The target is a DUF2513 domain-containing protein from Caballeronia glathei.

Target sequence: MPSNIEKFDNLTARVFASLYEAFPVEKSLQPADFDIGAEAAFNDADAINAPLLKDVEFFASTVRWLASAGYLEFRTESNLGTFYDATLTSKGLEVLKAVPDSLKDSSGRSEKTLGEYLTDSVKAGAVEAMRKGASYALSSGAALAWNAVLTAVR

Starting minibinder: SEEEIKVIRKLKLARYIARIKARKQGRKPTFKDVYEVIKDDKIFIKEAIELYQKTGNEALKKIIIAILEQ

Predicted complex (target, then binder):
Amino acid sequence: MPSNIEKFDNLTARVFASLYEAFPVEKSLQPADFDIGAEAAFNDADAINAPLLKDVEFFASTVRWLASAGYLEFRTESNLGTFYDATLTSKGLEVLKAVPDSLKDSSGRSEKTLGEYLTDSVKAGAVEAMRKGASYALSSGAALAWNAVLTAVR
Amino acid sequence: SEEEIKVIRKLKLARYIARIKARKQGRKPTFKDVYEVIKDDKIFIKEAIELYQKTGNEALKKIIIAILEQ
């Protein structure tokens, strides 16, 4: 059973890939687009309702956290976990446009941006690559915020 | 289709949330309770009925009836 951090990293990778591919066009983020609650359409049992709501709430919490941390922005959130007019912030874009040295590994020939790496990882279903890429993106964003603080103190 | 699945999912979830809210207030859920939950998602009974008429999807019919008859 995946931990909350593992689920968060996976959703982060998917959200970033989606917004990077759409940038600068704004996009709605819906739980259904991230495989949240797919089985509910085929299952009539009332027992499915509580797990579905929990998963939608986790998705919404993930998106809200990413917005609060400054990676994306959106206009409004619906009661069903849809986030309208979402797009990357300047910080989010800066992180995802970067070409990380760690992704230029043993061959040293990849010039993929982090955003392209996440997009490819999501399309391939490469769960571990998605988690590592998401963790790298969030670490890079934290470093950018720290550097901005140091610059402002000058 | 993917559209049918997304609509069914939204309606089921909206109905469930409306039922929880009504139960916390000690009353029975109504059609309006479901509307208030789902209105910002820009799909409700009229759009759902039109989709049912177009597709014949029985799971969609079921959830529409459940909302209208509660």

All structures and binding outcomes here are computed predictions, not lab measurements.

The first step is K6N/R9V/Y16I, and the predicted binding verdict is strongly favorable. In the binder's first helix, Asn6 replaces a salt bridge to target Asp33 with a hydrogen bond. Val9 still rests on target Gly37 but lacks the arginine's backbone hydrogen bond. Ile16 keeps the tyrosine's contacts with target Asn49 and Leu53 and trades Ala50 for Leu52. Compact side chains may fit this surface better, though the credit can't be divided among them. This becomes the baseline, the design that further mutations build on.

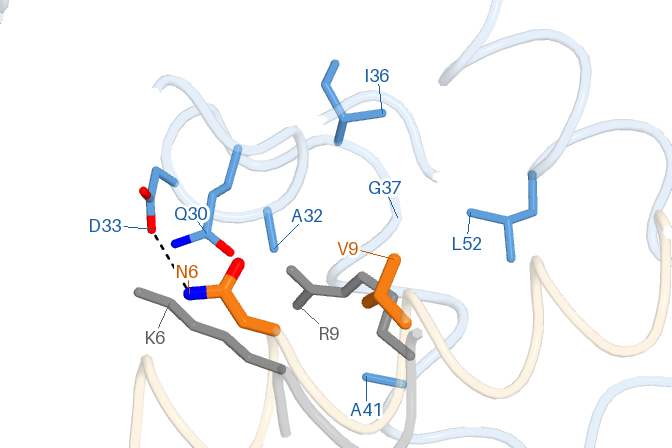
R9V and K6N near target Ala32, Asp33 and Gly37, with old side chains gray, new ones orange and target residues blue. Each close-up shows one of several predicted models, with close polar atoms joined by dashes; the text goes by what most predictions agree on, which may be fewer bonds.

Next is I17P, which the calculations indicate strongly disfavors complex formation. Binder Ile17 only grazes target Leu53 and Asn79, so there is little direct contact to lose. But proline lacks a backbone NH and probably distorts the first helix. Consistent with that, binder Leu13 comes off target Leu53, and Ile16 off target Leu52. Ile17 stays.

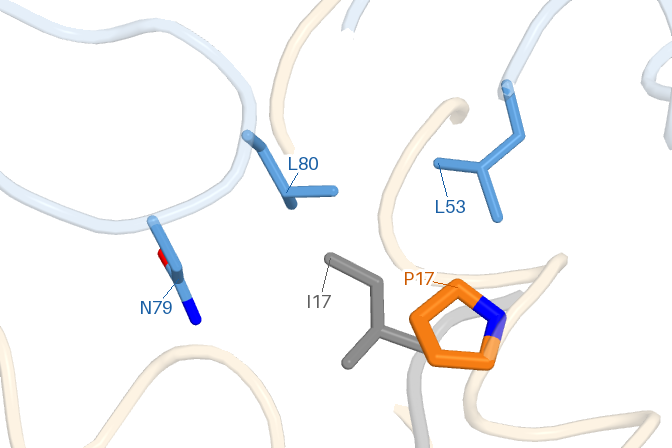
I17P with target Leu53, Asn79 and Leu80.

N6H is likely detrimental to binding relative to the baseline. Locally you wouldn't guess it: binder His6 keeps the hydrogen bond to target Asp33, adds one to Gln30 and touches Ala32. Elsewhere, though, the binder loses packing against target Phe42, Ile48 and Leu80. The ring may satisfy its neighbors at the expense of the overall fit, and Asn6 is kept.

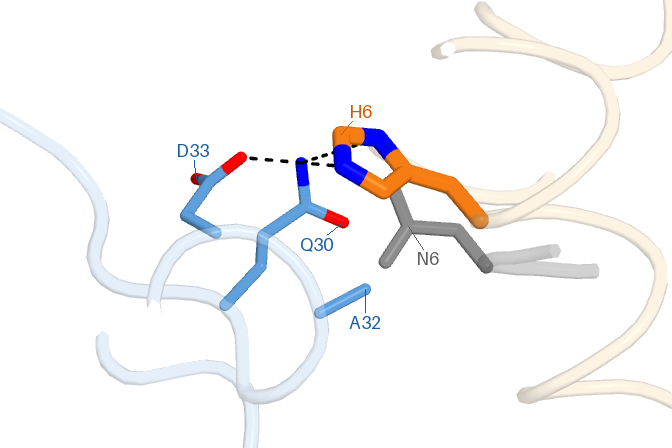
N6H with target Gln30, Ala32 and Asp33.

The binder bearing D41S is predicted to stick far worse than the baseline. Asp41, in the binder loop after the second helix, hydrogen bonds to target Ser78 and Thr82. Serine bonds to target Asn79 instead, the pose shifts, and neighboring binder Asp40 loses its hold on Ser78 and Asn79. A short hydroxyl side chain apparently can't replace a carboxylate that bridges those target hydroxyls, so Asp41 remains.

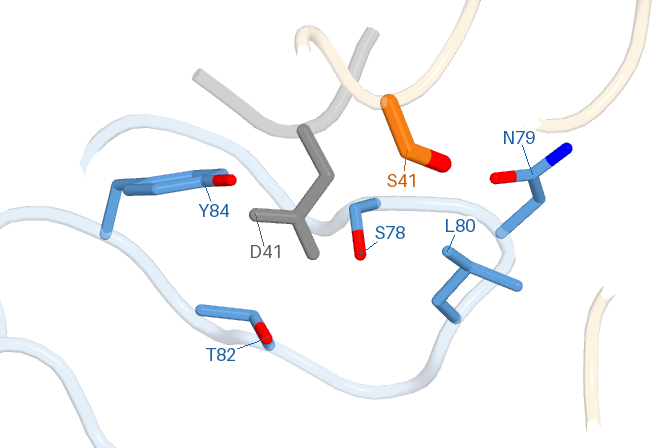
D41S with target Ser78, Asn79, Leu80 and Thr82.

If K10Q/I16L were made, binding would probably be compromised. In the first helix, binder Lys10 hydrogen bonds to target Gln30 and Thr82 and lies against Leu80, whereas the shorter, neutral glutamine only brushes them. Binder Leu16 retains target Asn49 and Leu53 but misses Leu52. Either loss could be responsible, and neither mutation is carried forward.

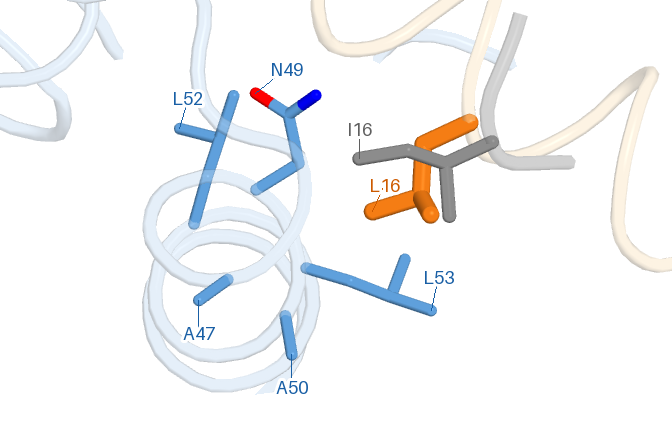
I16L with target Asn49, Leu52 and Leu53.

For D40N, the computed verdict is unfavorable. Asp40 in the binder loop sits against target Ser78 and Asn79, hydrogen bonding to both the backbone and side chain of Asn79. Asparagine gives this up and makes only a faint contact with target Tyr84. Since the two side chains are almost the same size, the likely issue is swapping a charged hydrogen bond acceptor for a neutral amide. The baseline is unchanged.

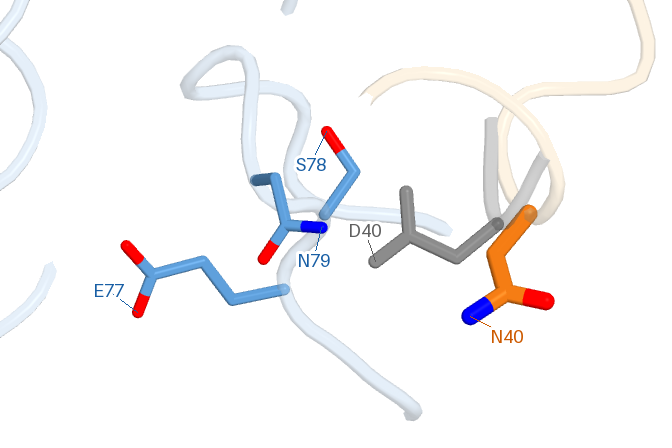
D40N with target Glu77, Ser78 and Asn79.

The calculations indicate that A14G disfavors complex formation. Binder position 14 is barely in contact with target Leu80 before or after, so the local contacts don't explain it. Glycine is a poor helix former and may loosen the first helix, which would fit the loss of the hydrogen bond from binder Asn6 to target Asp33. Ala14 stays.

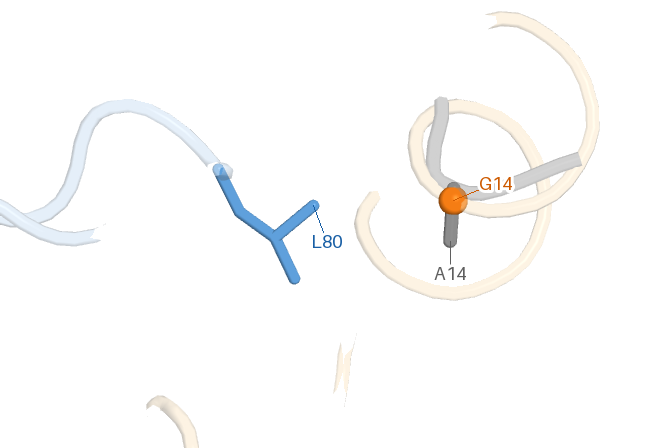
A14G with target Leu80.

D40Y/I43F/E47L is likely very detrimental to binding. Binder Tyr40 loses the aspartate's bonds to target Asn79. In the third helix, Phe43 loses the isoleucine's packing on target Gln30 and Tyr84, and Leu47 drops a marginal contact with Gln30. None of the new side chains finds a steady partner, and binder Asp41 also lets go of target Ser78. Extra hydrophobic bulk seems a poor match for this largely polar patch, and the set is discarded.

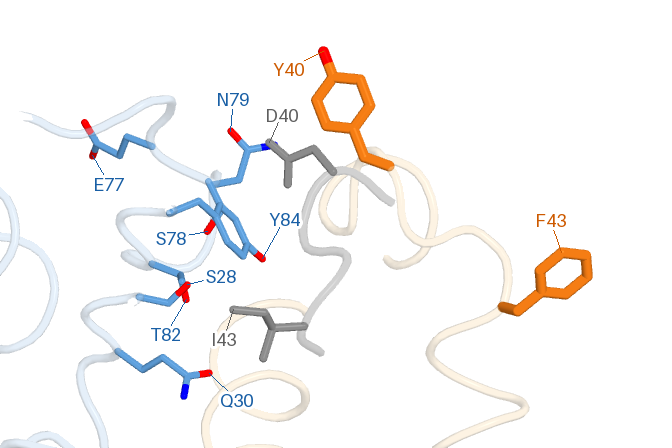
D40Y and I43F with target Gln30, Ser78, Asn79 and Tyr84.

The binder bearing I5K/I8M is expected to stick better than the baseline. Near the start of the first helix, Ile5 packs on target Phe42 and Ile8 on target Ala41. Afterwards, Lys5 lies against target Ala32 and Ala38, while Met8 covers both Ala41 and Phe42. Binder Lys12 also picks up target Leu52. The long, flexible side chains may spread over this surface more easily than branched isoleucines, although neither mutation is tested alone. The pair joins the baseline.

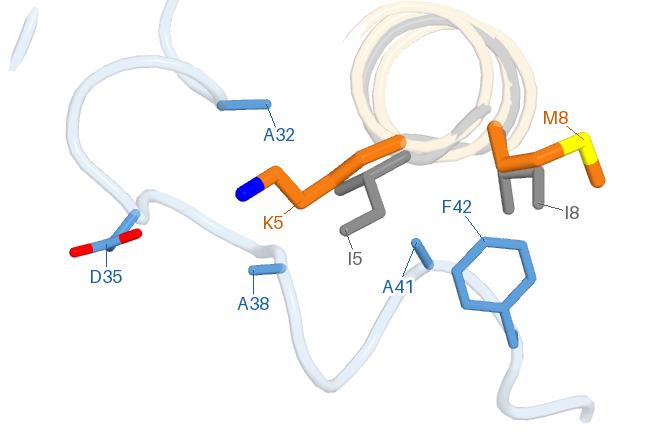
I5K and I8M with target Ala32, Ala38, Ala41 and Phe42.

If K12Y/L13W/F44W were made, binding would probably be badly compromised. No reliable pose emerges, so only the old contacts can guide us. Binder Lys12 hydrogen bonds to the backbone of target Ala40 and Asn43, Leu13 nestles among target Leu52, Leu53, Val56 and Leu80, and Phe44 also leans on that Leu80. Larger aromatics plausibly overcrowd these sites, and tyrosine lacks lysine's amino group. The baseline stands.

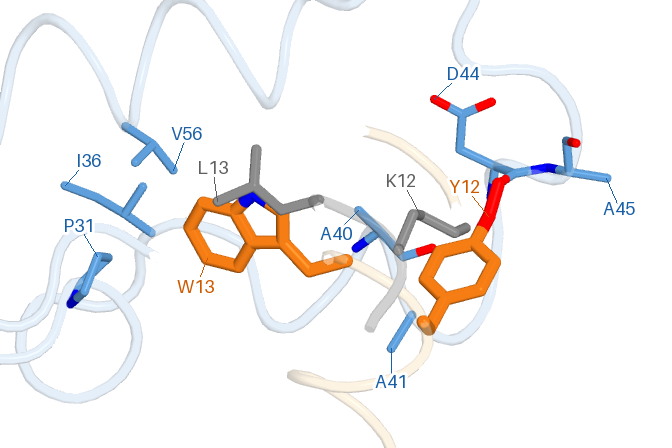
K12Y and L13W with target Ile36, Ala40, Asp44 and Val56.

With E2D/E36D/D40M, the predicted verdict is strongly unfavorable. Binder Asp2 no longer sits near the like charge of target Asp33, which ought to be harmless, and binder Asp36 loses only a glancing contact with target Asn79. Met40, however, can't reproduce the aspartate's hydrogen bonds to Asn79 and hardly touches the target. Given D40N, that is the main suspect, though it isn't isolated here. None of these is kept.

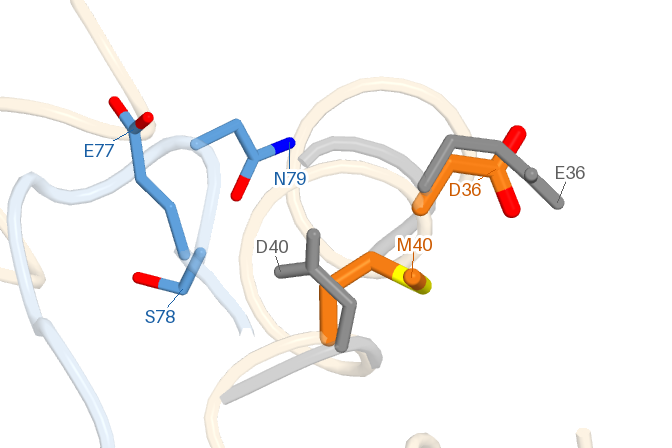
D40M and E36D with target Glu77, Ser78 and Asn79.

The calculations indicate that L13F/I16S/D41A strongly disfavors complex formation, and they yield no trustworthy pose. On the binder, Phe13 puts a rigid ring where leucine fits the target's hydrophobic patch, and Ser16 removes the nonpolar bulk that covers target Leu52 and Leu53. Ala41 has no side chain group to bond with target Ser78, Thr82 and Tyr84, as the baseline aspartate does. Any of these could be enough, and all are dropped.

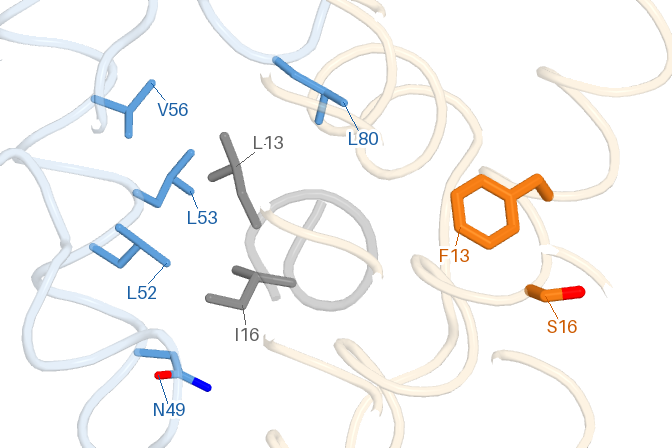
L13F and I16S laid onto the earlier design's pose, with target Leu52, Leu53, Val56 and Leu80.

R19P/D41E is likely very detrimental relative to the baseline. Binder Pro19 gives up the arginine's salt bridge to target Asp46 and puts a proline in the first helix. Binder Glu41 actually keeps the hydrogen bonds to target Ser78, Thr82 and Tyr84, yet binder Leu13 loses target Leu53 and Leu80. A distorted helix could cause that, as could the longer acid pushing the binder outward. Arg19 and Asp41 stay.

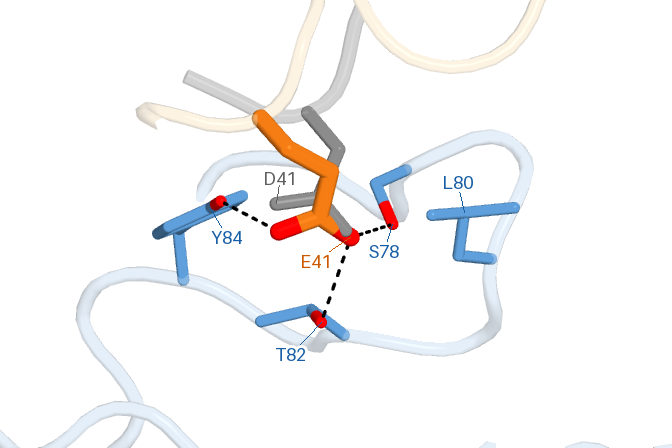
D41E with target Ser78, Leu80, Thr82 and Tyr84.

The binder bearing D41T is predicted to stick far worse than the baseline, with no dependable pose at all. Threonine is close to aspartate in size, but it is neutral and branches next to the backbone. Together with D41S, this suggests that target Ser78, Thr82 and Tyr84 call for a carboxylate at binder position 41, and that being small and polar isn't enough. The mutation is not kept.

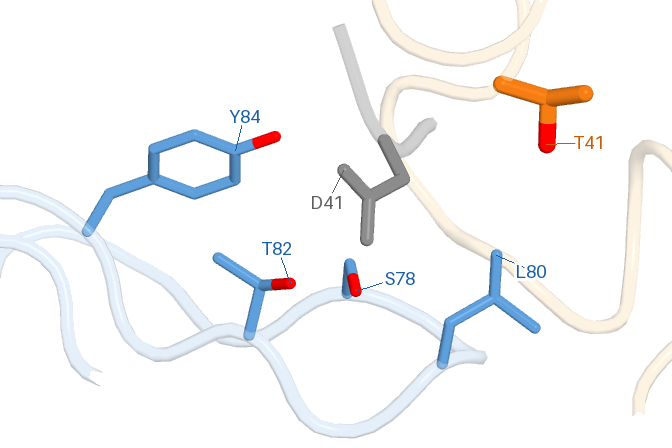
D41T laid onto the earlier design's pose, with target Ser78, Leu80, Thr82 and Tyr84.

If I38A were made, binding would probably be improved. Ile38 in the binder's second helix packs on target Leu80, whereas alanine scarcely reaches it, and binder Asp40 also loses its hydrogen bond to the side chain of target Asn79. The contacts therefore don't account for the gain. Alanine may relieve crowding around Leu80 or simply suit the helix better. I38A goes into the baseline.

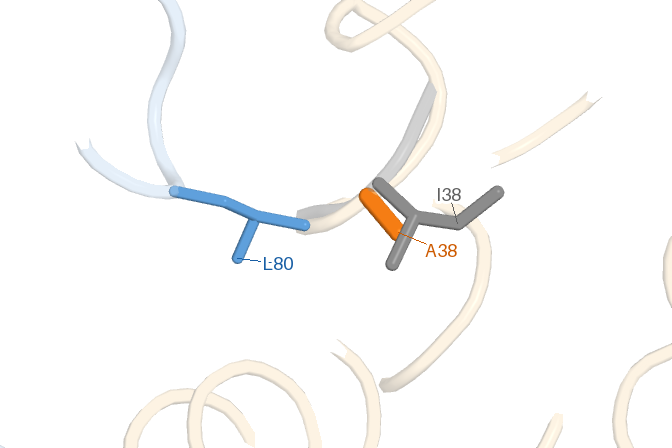
I38A with target Leu80.

For R19K, the computed verdict is about neutral. In this baseline, binder Arg19 has no steady target contact, and lysine only skims target Ala47 and Ile48. Exchanging positive side chains at the edge of the interface seems to matter little, so Arg19 stays.

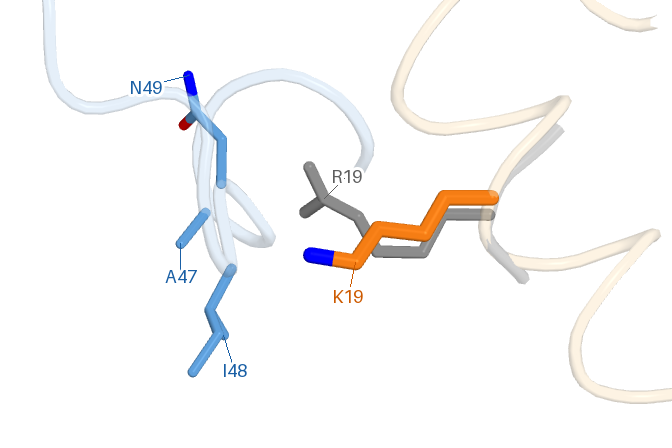
R19K with target Ala47, Ile48 and Asn49.

The best design overall carries I5K/K6N/I8M/R9V/Y16I/I38A. It is predicted to bind far better than the starting design, and its interface is modelled with confidence.

Final sequence: SEEEKNVMVKLKLARIIARIKARKQGRKPTFKDVYEVAKDDKIFIKEAIELYQKTGNEALKKIIIAILEQ

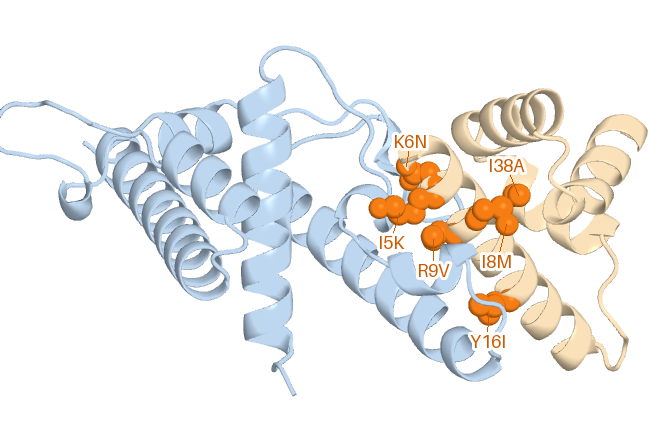
The final complex, with the target pale blue, the binder pale orange and side chains that differ from the start shown as orange spheres.

So what does this target want? The predictions favor an aspartate pair in the binder loop, with Asp41 bonding to target Ser78, Thr82 and Tyr84, and Asp40 to the backbone of target Asn79. Every variant that changes either one fares worse, and single mutations confirm the preference at both positions. Just beyond the loop, binder Ile43 packs on target Gln30 and Tyr84, and Phe44 on target Leu80.

Along the first helix, the predictions favor moderately sized aliphatic side chains: binder Leu13 and Ile16 on the target patch formed by Leu52, Leu53, Val56 and Leu80, and Met8 and Val9 near target Ala41. Around them, binder Lys5 rests on target Ala32, Asn6 bonds to target Asp33, Lys10 to target Gln30 and Thr82, and Lys12 to the backbone of target Ala40 and Asn43. Most of these preferences come from grouped mutations, so they are less certain individually. Binder position 38 does better with alanine than isoleucine, and position 19 accepts arginine or lysine.

The predictions argue against proline or glycine within the first helix, histidine at binder position 6 and neutral replacements for the loop aspartates. More tentatively, they also disfavor large aromatics at binder positions 12, 13 and 43.